# Shaping a nanobody against AF_0307

An isoleucine, greasy and branched, sits directly beside a charged glutamate on a helix of AF_0307, an uncharacterized protein from Archaeoglobus fulgidus. That protein is our target, and the binder is a nanobody.

Target sequence: GSAVDYILEKNFGDRFVKKEFKLWPYYENIKEVIKWIENESDAVAFSSHTARLFDSTLLERRGIKIIPIIFVRHPIIRIHSAYHYERKQVDIFRPGPVIARNTDFKGYVEIRLAIPRQEFNVSNFHVFRLADMLHGEKNMKPLEKALIALKRLPFIGLVEEFEKSMTKLEETVREYFPEFKASVIRTNVQFSPDMPLEERLKIIKNEVGKDFYKKLMEINEEDMVLWEKVVDMYKEGF

Starting nanobody: QWQLVESGGGLVQAGGSLRLSCTASGFTFSSYAMGWYRQTAGNEREWVAFITSGGSTTYADSVKGRFTISRDNAKNTVYLQMNSLKPEDTAVYYCAARTYVSYGKSWYDYWGQGTPVTVSS

The two are predicted to dock like this:
Amino acid sequence: GSAVDYILEKNFGDRFVKKEFKLWPYYENIKEVIKWIENESDAVAFSSHTARLFDSTLLERRGIKIIPIIFVRHPIIRIHSAYHYERKQVDIFRPGPVIARNTDFKGYVEIRLAIPRQEFNVSNFHVFRLADMLHGEKNMKPLEKALIALKRLPFIGLVEEFEKSMTKLEETVREYFPEFKASVIRTNVQFSPDMPLEERLKIIKNEVGKDFYKKLMEINEEDMVLWEKVVDMYKEGF
Amino acid sequence: QWQLVESGGGLVQAGGSLRLSCTASGFTFSSYAMGWYRQTAGNEREWVAFITSGGSTTYADSVKGRFTISRDNAKNTVYLQMNSLKPEDTAVYYCAARTYVSYGKSWYDYWGQGTPVTVSS
């Protein structure tokens, strides 16, 4: 999110660009993203909330190396944070901010699940995003695609291990940009790094009630598998 | 099996009112958010209004202040009260529910047959 944007802006200045795209259909999205990357010939860093992931060989055959910078987070925490972020937006055109401003958290989830093409915002979001790397694999389940994508990615961040993630990001990017620095970001302490994950989850569970929390966990089972895999990778020091 | 049946559409003069109803069967109605959509010829269905299982409502900007969604869980029915109707509200109106089936990890959309609304100028 915004912490990574700050790092990229600090390191690359006017060679850092941002753009948003229509999410659907998939192939039109990646067509526009690839066009953007090719047309921004002076840029070296690109940020978008709505660019979908694709097989990097599409650009590597054109001489462009892509290092996707992707973070995962505990799925329940991510959804809750997204709700509060969107609630603060003044945007009247996108459905997320409109829904968030007019509901409590439980209602936000209920409505996002009820609107076609909105469910990924509250159900297996990370699996949905990573599976896009293998979008054309019709016979493969989304979690399988996401786990393969995880193995192919040159970098994966874990929000719960933000400092370790920044160290890893520096190592990855310094292969191409030796002066790259990511370690200075912790000066913005607006995230809640001091509250234990279990306590945050208990607060959310009390907010939505036990039955709804169980449903929320159920519809995010694949994201839990993915998240736990990345947690294990960070424990092992990969 | 899940069924949704809309009623209450028709022809009305601009400035008039209509009340649409959608009766549900085959599922635990009170546990689901319900929504209304509308569709004009040659276009995709557009979202109109939603009501949560707890009764919170949200509306598309084009209908906010004119349309009211409500539900009666005892009757398994969701309503759309449409006031101050305009010719651009002419469409086929659909109610919808959406569910996640854990077995197979699939999303299913349930739609009614639609009820036509024509607003004459």

Every structure here, and every gain, loss or tie, is computed rather than measured. Each variant is compared with the template, meaning the best design so far. Numbering runs sequentially along each chain and follows no antibody scheme.

Variant 1. Q: What does tyrosine in place of Thr58, in the binder's CDR2 loop, do? A: The predicted effect is neutral. Like the starting design, this variant has no reliable placement on the target, so the template stays.

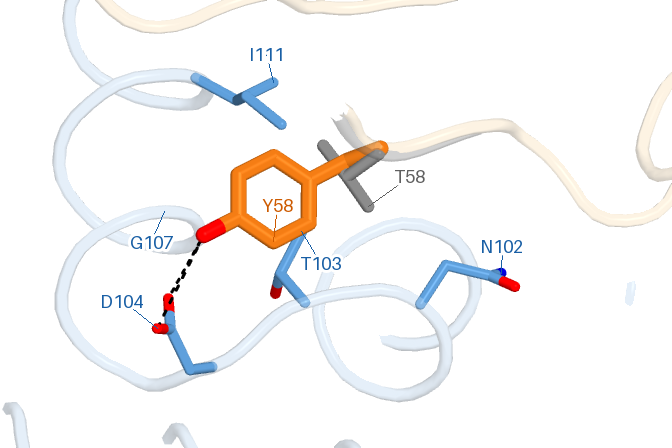
Tyrosine (orange) in place of Thr58 (gray), with the old binder overlaid on the new pose and target residues including Asn102 and Ile111 in blue. The close-ups each come from a single predicted structure, whose polar contacts are dashed; the text counts only contacts that most of the models share.

Variant 2. Q: What about glutamate in place of Arg98, in CDR3? A: It ranks just as poorly as the template. Reversing the charge leaves the binding position unresolved, and arginine stays.

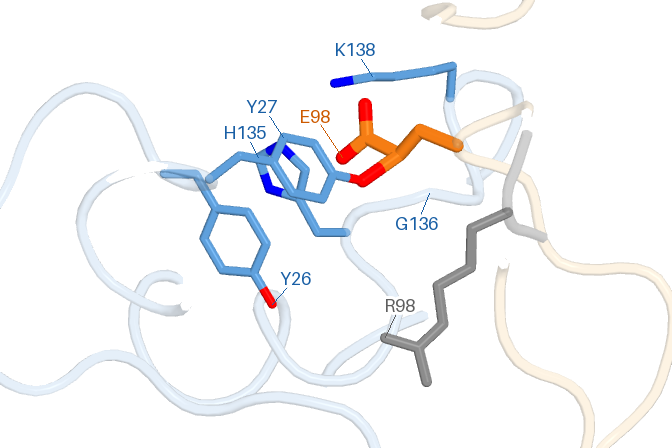
Glutamate in place of Arg98 near target Tyr26, His135 and Lys138, with the old binder overlaid on the new pose.

Variant 3. Q: How does the binder fare with valine in place of framework Trp2, tyrosine in place of Thr58 and threonine in place of CDR3's Ser106? A: It ranks no higher or lower. There is still no dependable interface to interpret, and none of these is kept.

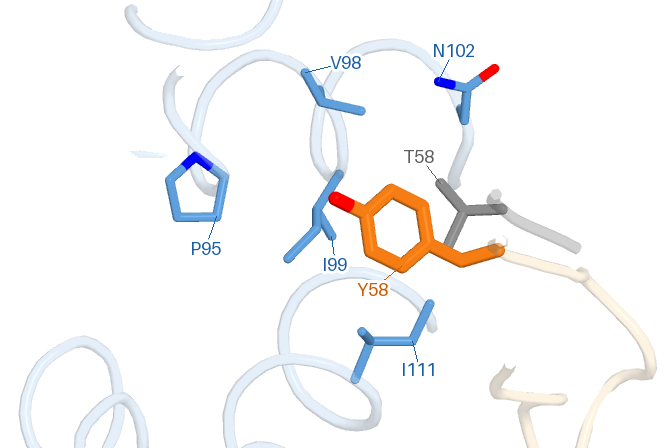
Tyrosine in place of Thr58, with target Pro95, Val98, Ile99 and Ile111.

Variant 4. Q: And serine in place of framework Ala49, with phenylalanine in place of Thr58? A: The ranking is equally poor. This aromatic ring also fails to settle the binder on the target, so the starting design remains the template.

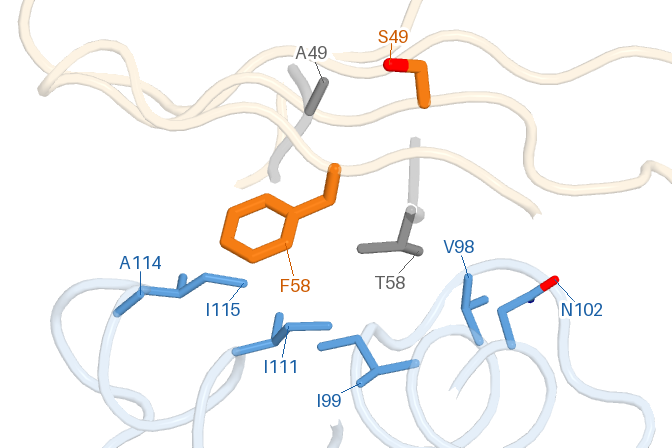
Phenylalanine in place of Thr58 and serine in place of Ala49, with target Val98, Ile99, Ile111 and Ile115.

Variant 5. Q: What follows from serine in place of Thr52, in CDR2? A: Predicted binding is far stronger, and this becomes the template. A credible pose appears, with Ser52 resting against target Ile111. Serine keeps threonine's hydroxyl but lacks its methyl group, so the smaller side chain may let CDR2 approach the helix more closely.

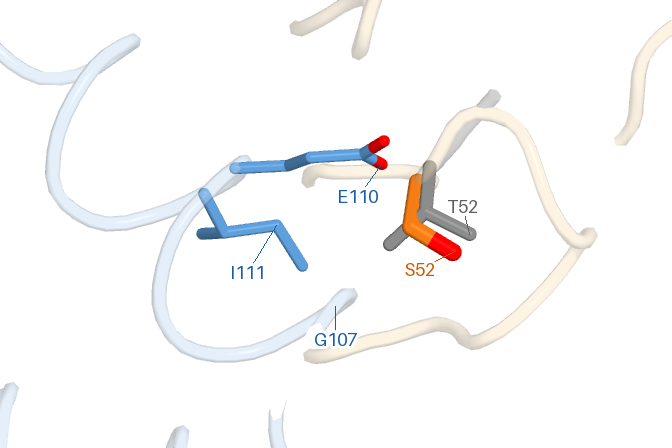
Serine in place of Thr52, with target Gly107, Glu110 and Ile111.

Variant 6. Q: What happens with valine in place of Phe50 in CDR2 and serine in place of Gly104 in CDR3? A: The pair is predicted to bind far better, and both carry forward. Phe50 lies against target Ile111, Ala114 and Ile115. Valine gives up Ile115, while binder Trp47 now meets target Ile115 and Pro116, and binder Ser56 hydrogen-bonds to the backbone of target Asn102. Some CDR3 contacts disappear. Removing the ring plausibly makes room for neighbors, although Ser104, which has no lasting target contact, could also contribute.

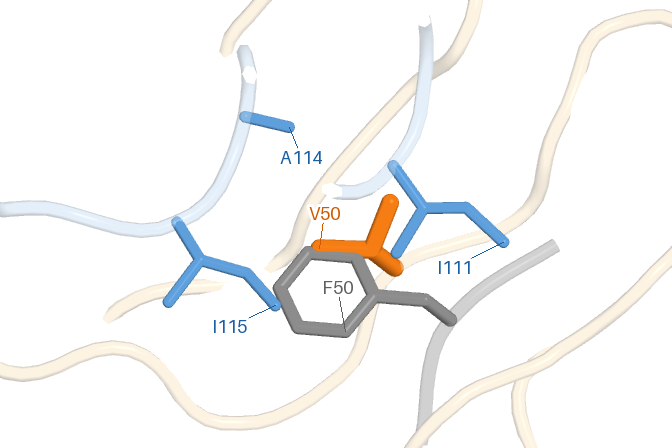
Valine in place of Phe50, with target Ile111, Ala114 and Ile115.

Variant 7. Q: How does tyrosine in place of Thr58 do on this template? A: It is predicted to be harmless but no real help, and is not kept. Threonine touches only target Ile99, whereas the ring covers a hydrophobic patch of Pro95, Val98, Ile99, Ile111 and Ile115. However, the binder shifts, and its Arg98 loses a salt bridge to target Glu119. Gains and losses may cancel.

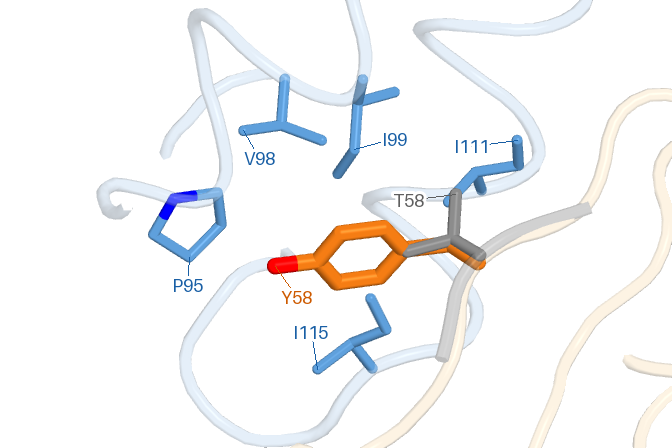
Tyrosine in place of Thr58, with target Pro95, Val98, Ile99, Ile111 and Ile115.

Variant 8. Q: What comes of histidine in place of Lys105, in CDR3? A: Predicted binding is about the same, and lysine stays. Its salt bridge to target Glu221 becomes a hydrogen bond with histidine, suggesting that this acid accepts either kind of partner.

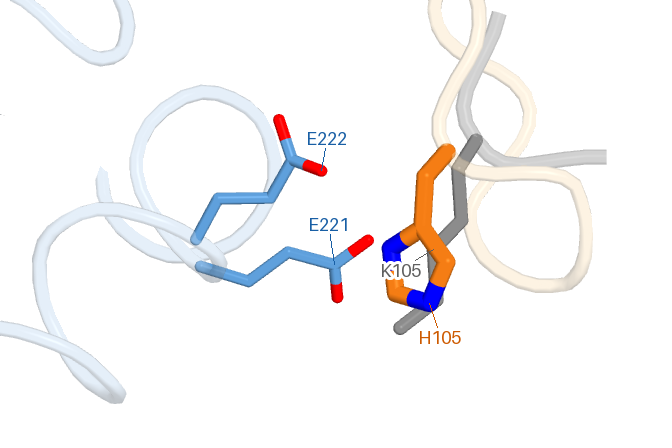
Histidine in place of Lys105, with target Glu221 and Glu222.

Variant 9. Q: What about arginine in place of Ser102, also in CDR3? A: The predicted effect is roughly neutral, leaving the template unchanged. Serine only grazes target Glu218 and Glu221. Arginine forms a salt bridge with Glu218 but also approaches target Lys214, whose positive charge may offset the attraction.

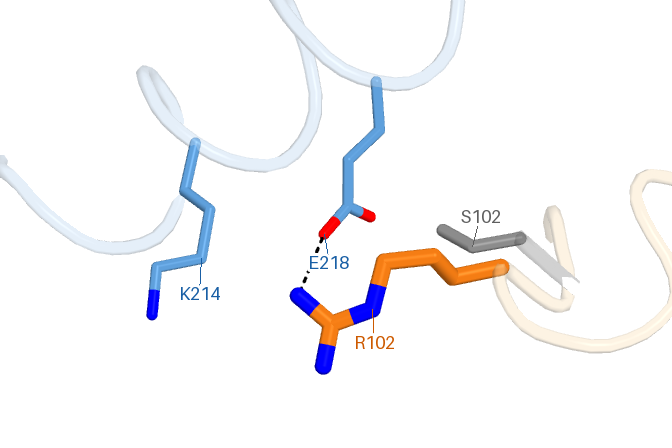
Arginine in place of Ser102, with target Lys214 and Glu218.

Variant 10. Q: What if tyrosine in place of Thr58 joins two CDR3 substitutions, phenylalanine in place of Arg98 and serine in place of Thr99? A: The variant ranks lower and is dropped. Tyr58 covers its hydrophobic patch again, but the pose moves. Phe98 leans on target Ala114 and cannot reproduce arginine's salt bridge to target Glu119 or its hydrogen bond to the Leu113 backbone. Binder Lys105 loses its salt bridge too. These polar losses may outweigh the added packing.

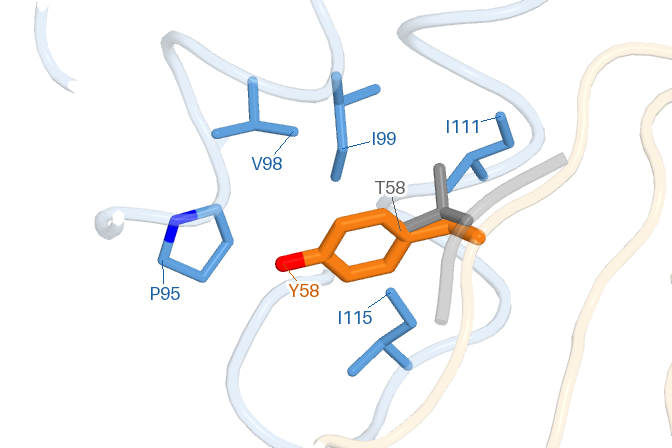
Tyrosine in place of Thr58, with target Pro95, Val98, Ile99, Ile111 and Ile115.

Variant 11. Q: How does tyrosine in place of Thr58 fare alongside serine in place of Ala49 and glutamate in place of Asp61, both in the framework? A: The predicted effect is slightly positive, and all three enter the template. Tyr58 extends from target Ile99 across the whole patch, this time with no contacts lost elsewhere. Neither framework position engages the target before or after, so any help from them is presumably indirect.

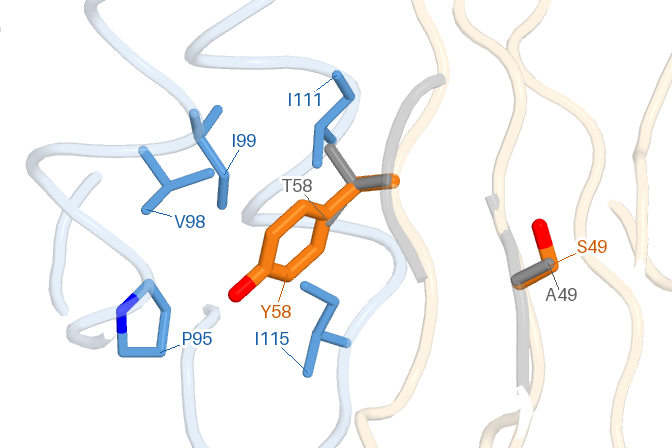
Tyrosine in place of Thr58 and serine in place of Ala49, with target Pro95, Val98, Ile99, Ile111 and Ile115.

Variant 12. Q: What do proline in place of Ala33 in CDR1 and isoleucine in place of Tyr100 in CDR3 do? A: Predicted binding is weaker, so neither is kept. Proline presses on target Glu110, which alanine only brushes. Isoleucine retains tyrosine's contact with target Ile219 but misses Glu218, and binder Lys105 and Trp107 lose their links to target Glu221 and Leu113, respectively. The long ring may help seat CDR3, though the rigid proline could share the blame.

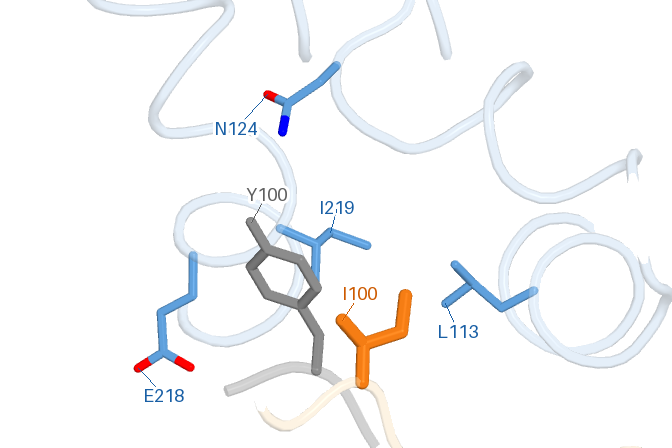
Isoleucine in place of Tyr100, with target Leu113, Glu218 and Ile219.

Variant 13. Q: And threonine in place of Val101 with arginine in place of Ser102, both in CDR3? A: The predicted effect is probably negative, and the template stands. Thr101 skims target Ile219, where valine makes no lasting contact. Arg102 forms a salt bridge with target Glu221, but binder Lys105 and Arg98 lose theirs, so the new charge seems to displace existing pairings.

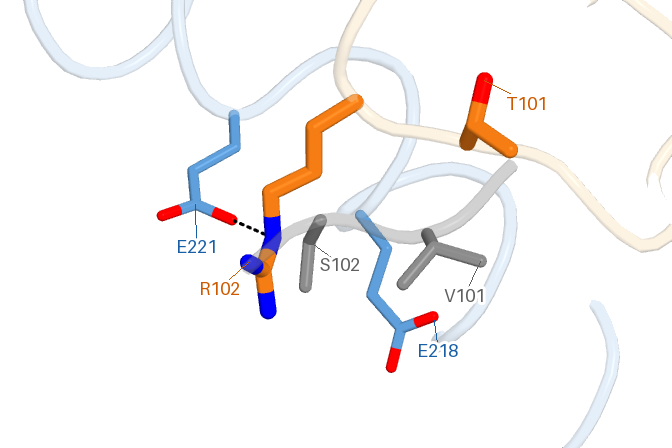
Arginine in place of Ser102 and threonine in place of Val101, with target Glu218 and Glu221.

Variant 14. Q: What results from serine in place of Gly35 in CDR1 and alanine in place of framework Thr40? A: This variant ranks slightly higher and becomes the template. Ser35 gains a faint touch on target Ala114, position 40 stays out of the interface, and binder Tyr37 loses its hydrogen bond to the Ala114 backbone. The contacts do not explain the gain.

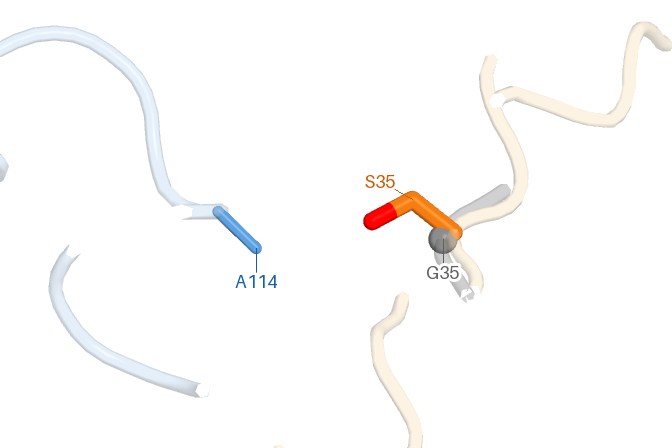
Serine in place of Gly35, with target Ala114.

Variant 15. Q: What about serine in place of Thr99 with arginine in place of Ser102? A: The ranking hardly moves, and neither is adopted. In a shifted pose, Ser99 brushes target Leu113, while Arg102 lies against target Glu119, Phe120, Ser123 and Phe128. Binder Arg98 loses its salt bridge and its bond to the target backbone, so this looks like an even trade.

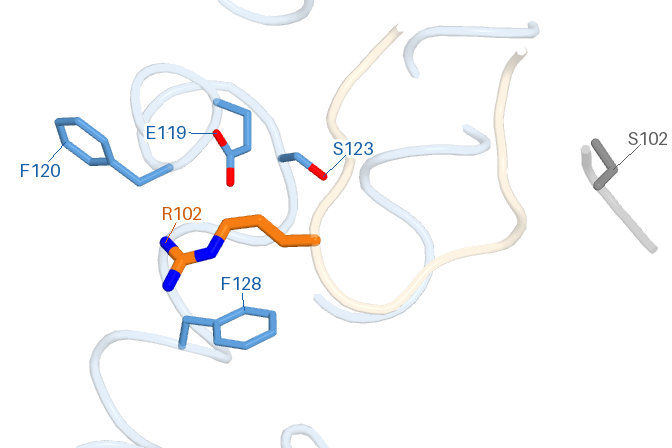
Arginine in place of Ser102 near target Glu119, Phe120, Ser123 and Phe128, with the old binder overlaid on the new pose.

Variant 16. Q: How does CDR3 respond to phenylalanine in place of Arg98, threonine in place of Val101 and glycine in place of Tyr103? A: The combination is predicted to be harmful and is discarded. Phe98 exchanges arginine's polar bonds for packing against target Glu110 and Leu113. Binder positions 101 and 103 hold no stable target contact in either form, though glycine could loosen the loop.

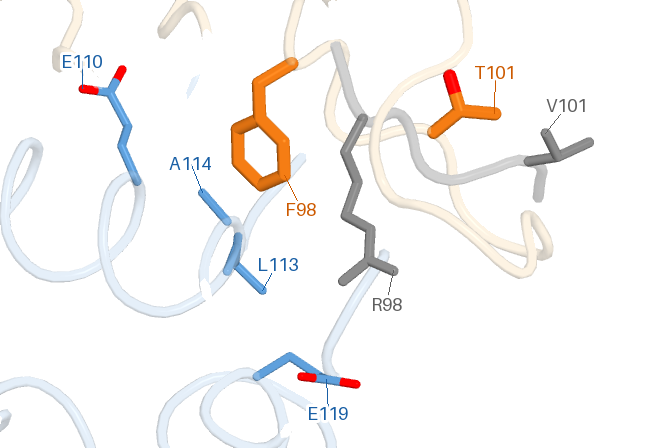
Phenylalanine in place of Arg98 and threonine in place of Val101, with target Glu110, Leu113, Ala114 and Glu119.

Variant 17. Q: What if phenylalanine in place of Arg98 comes with only serine in place of Thr99? A: The pair is predicted to bind worse, and the template stays. Phe98 rests on target Leu113 without arginine's polar bonds, position 99 remains unengaged, and binder Tyr100 leaves target Glu218 and Ile219. Phenylalanine is the likelier cause, since every variant carrying it here ranks lower, but it is never tested alone.

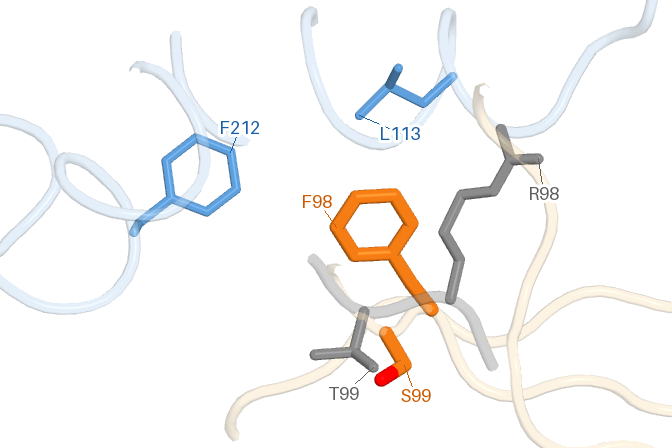
Phenylalanine in place of Arg98 and serine in place of Thr99 near target Leu113 and Phe212, with the old binder overlaid on the new pose.

Variant 18. Q: What do tyrosine in place of Ser53 and threonine in place of Ser56 do in CDR2? A: Predicted binding is far weaker, and both are rejected. Ser53 hydrogen-bonds to target Glu110 through its backbone and side chain. Tyrosine still bonds to Glu110 and reaches target Lys106 and Phe212, but loses the backbone bond. Thr56 keeps the contact with target Thr103 and adds Ile111, while binder Ser52 parts from Ile111 and binder Tyr58 from target Pro95. The extra bulk may pry a close-fitting loop out of position.

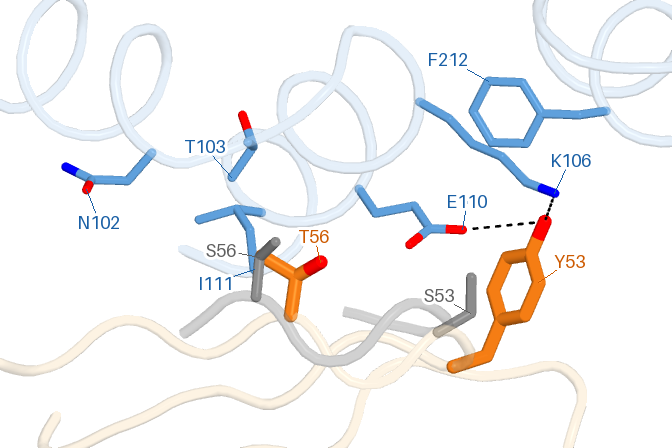
Tyrosine in place of Ser53 and threonine in place of Ser56, with target Thr103, Lys106, Glu110, Ile111 and Phe212.

The best design overall is variant 14, which has a confidently modelled interface and is predicted to bind far better than the start. Its substitutions give it Ser35, Ala40, Ser49, Val50, Ser52, Tyr58, Glu61 and Ser104.

Final nanobody: QWQLVESGGGLVQAGGSLRLSCTASGFTFSSYAMSWYRQAAGNEREWVSVISSGGSTYYAESVKGRFTISRDNAKNTVYLQMNSLKPEDTAVYYCAARTYVSYSKSWYDYWGQGTPVTVSS

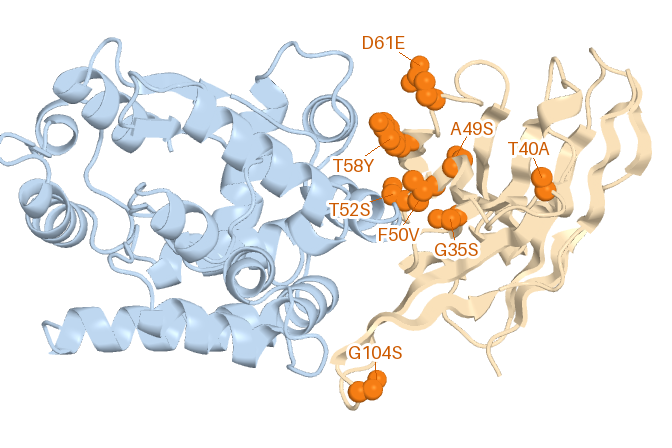
The final complex, with the target in pale blue, the binder in pale orange and side chains that differ from the start as orange spheres.

So what does this target want? The predictions favor compact CDR2 side chains against its helix: Ser52 on target Glu110 and Ile111, Ser53 hydrogen-bonding to Glu110, and Val50 on target Ile111 and Ala114, with Ser56 beside target Thr103. Aromatic rings surround this center. Binder Tyr37 meets target Pro116, and binder Trp47 meets both Ile115 and Pro116. Binder Tyr58 covers the patch around target Ile99, although its predicted benefit is slight and appears only alongside framework substitutions.

In CDR3, the favored arrangement pairs positive charges with target acids, Arg98 with Glu119 and Lys105 with Glu221, though histidine is tolerated at 105. Binder Tyr100 lies on target Glu218 and Ile219, and binder Trp107 on target Leu113 and Ile219.

The predictions argue against enlarging binder positions 53 and 56 together, against phenylalanine at 98, and against combining proline at 33 with isoleucine at 100. An extra arginine at 102 brings no predicted gain. On this surface, a larger side chain often seems to win its new contacts at the expense of those the binder already has.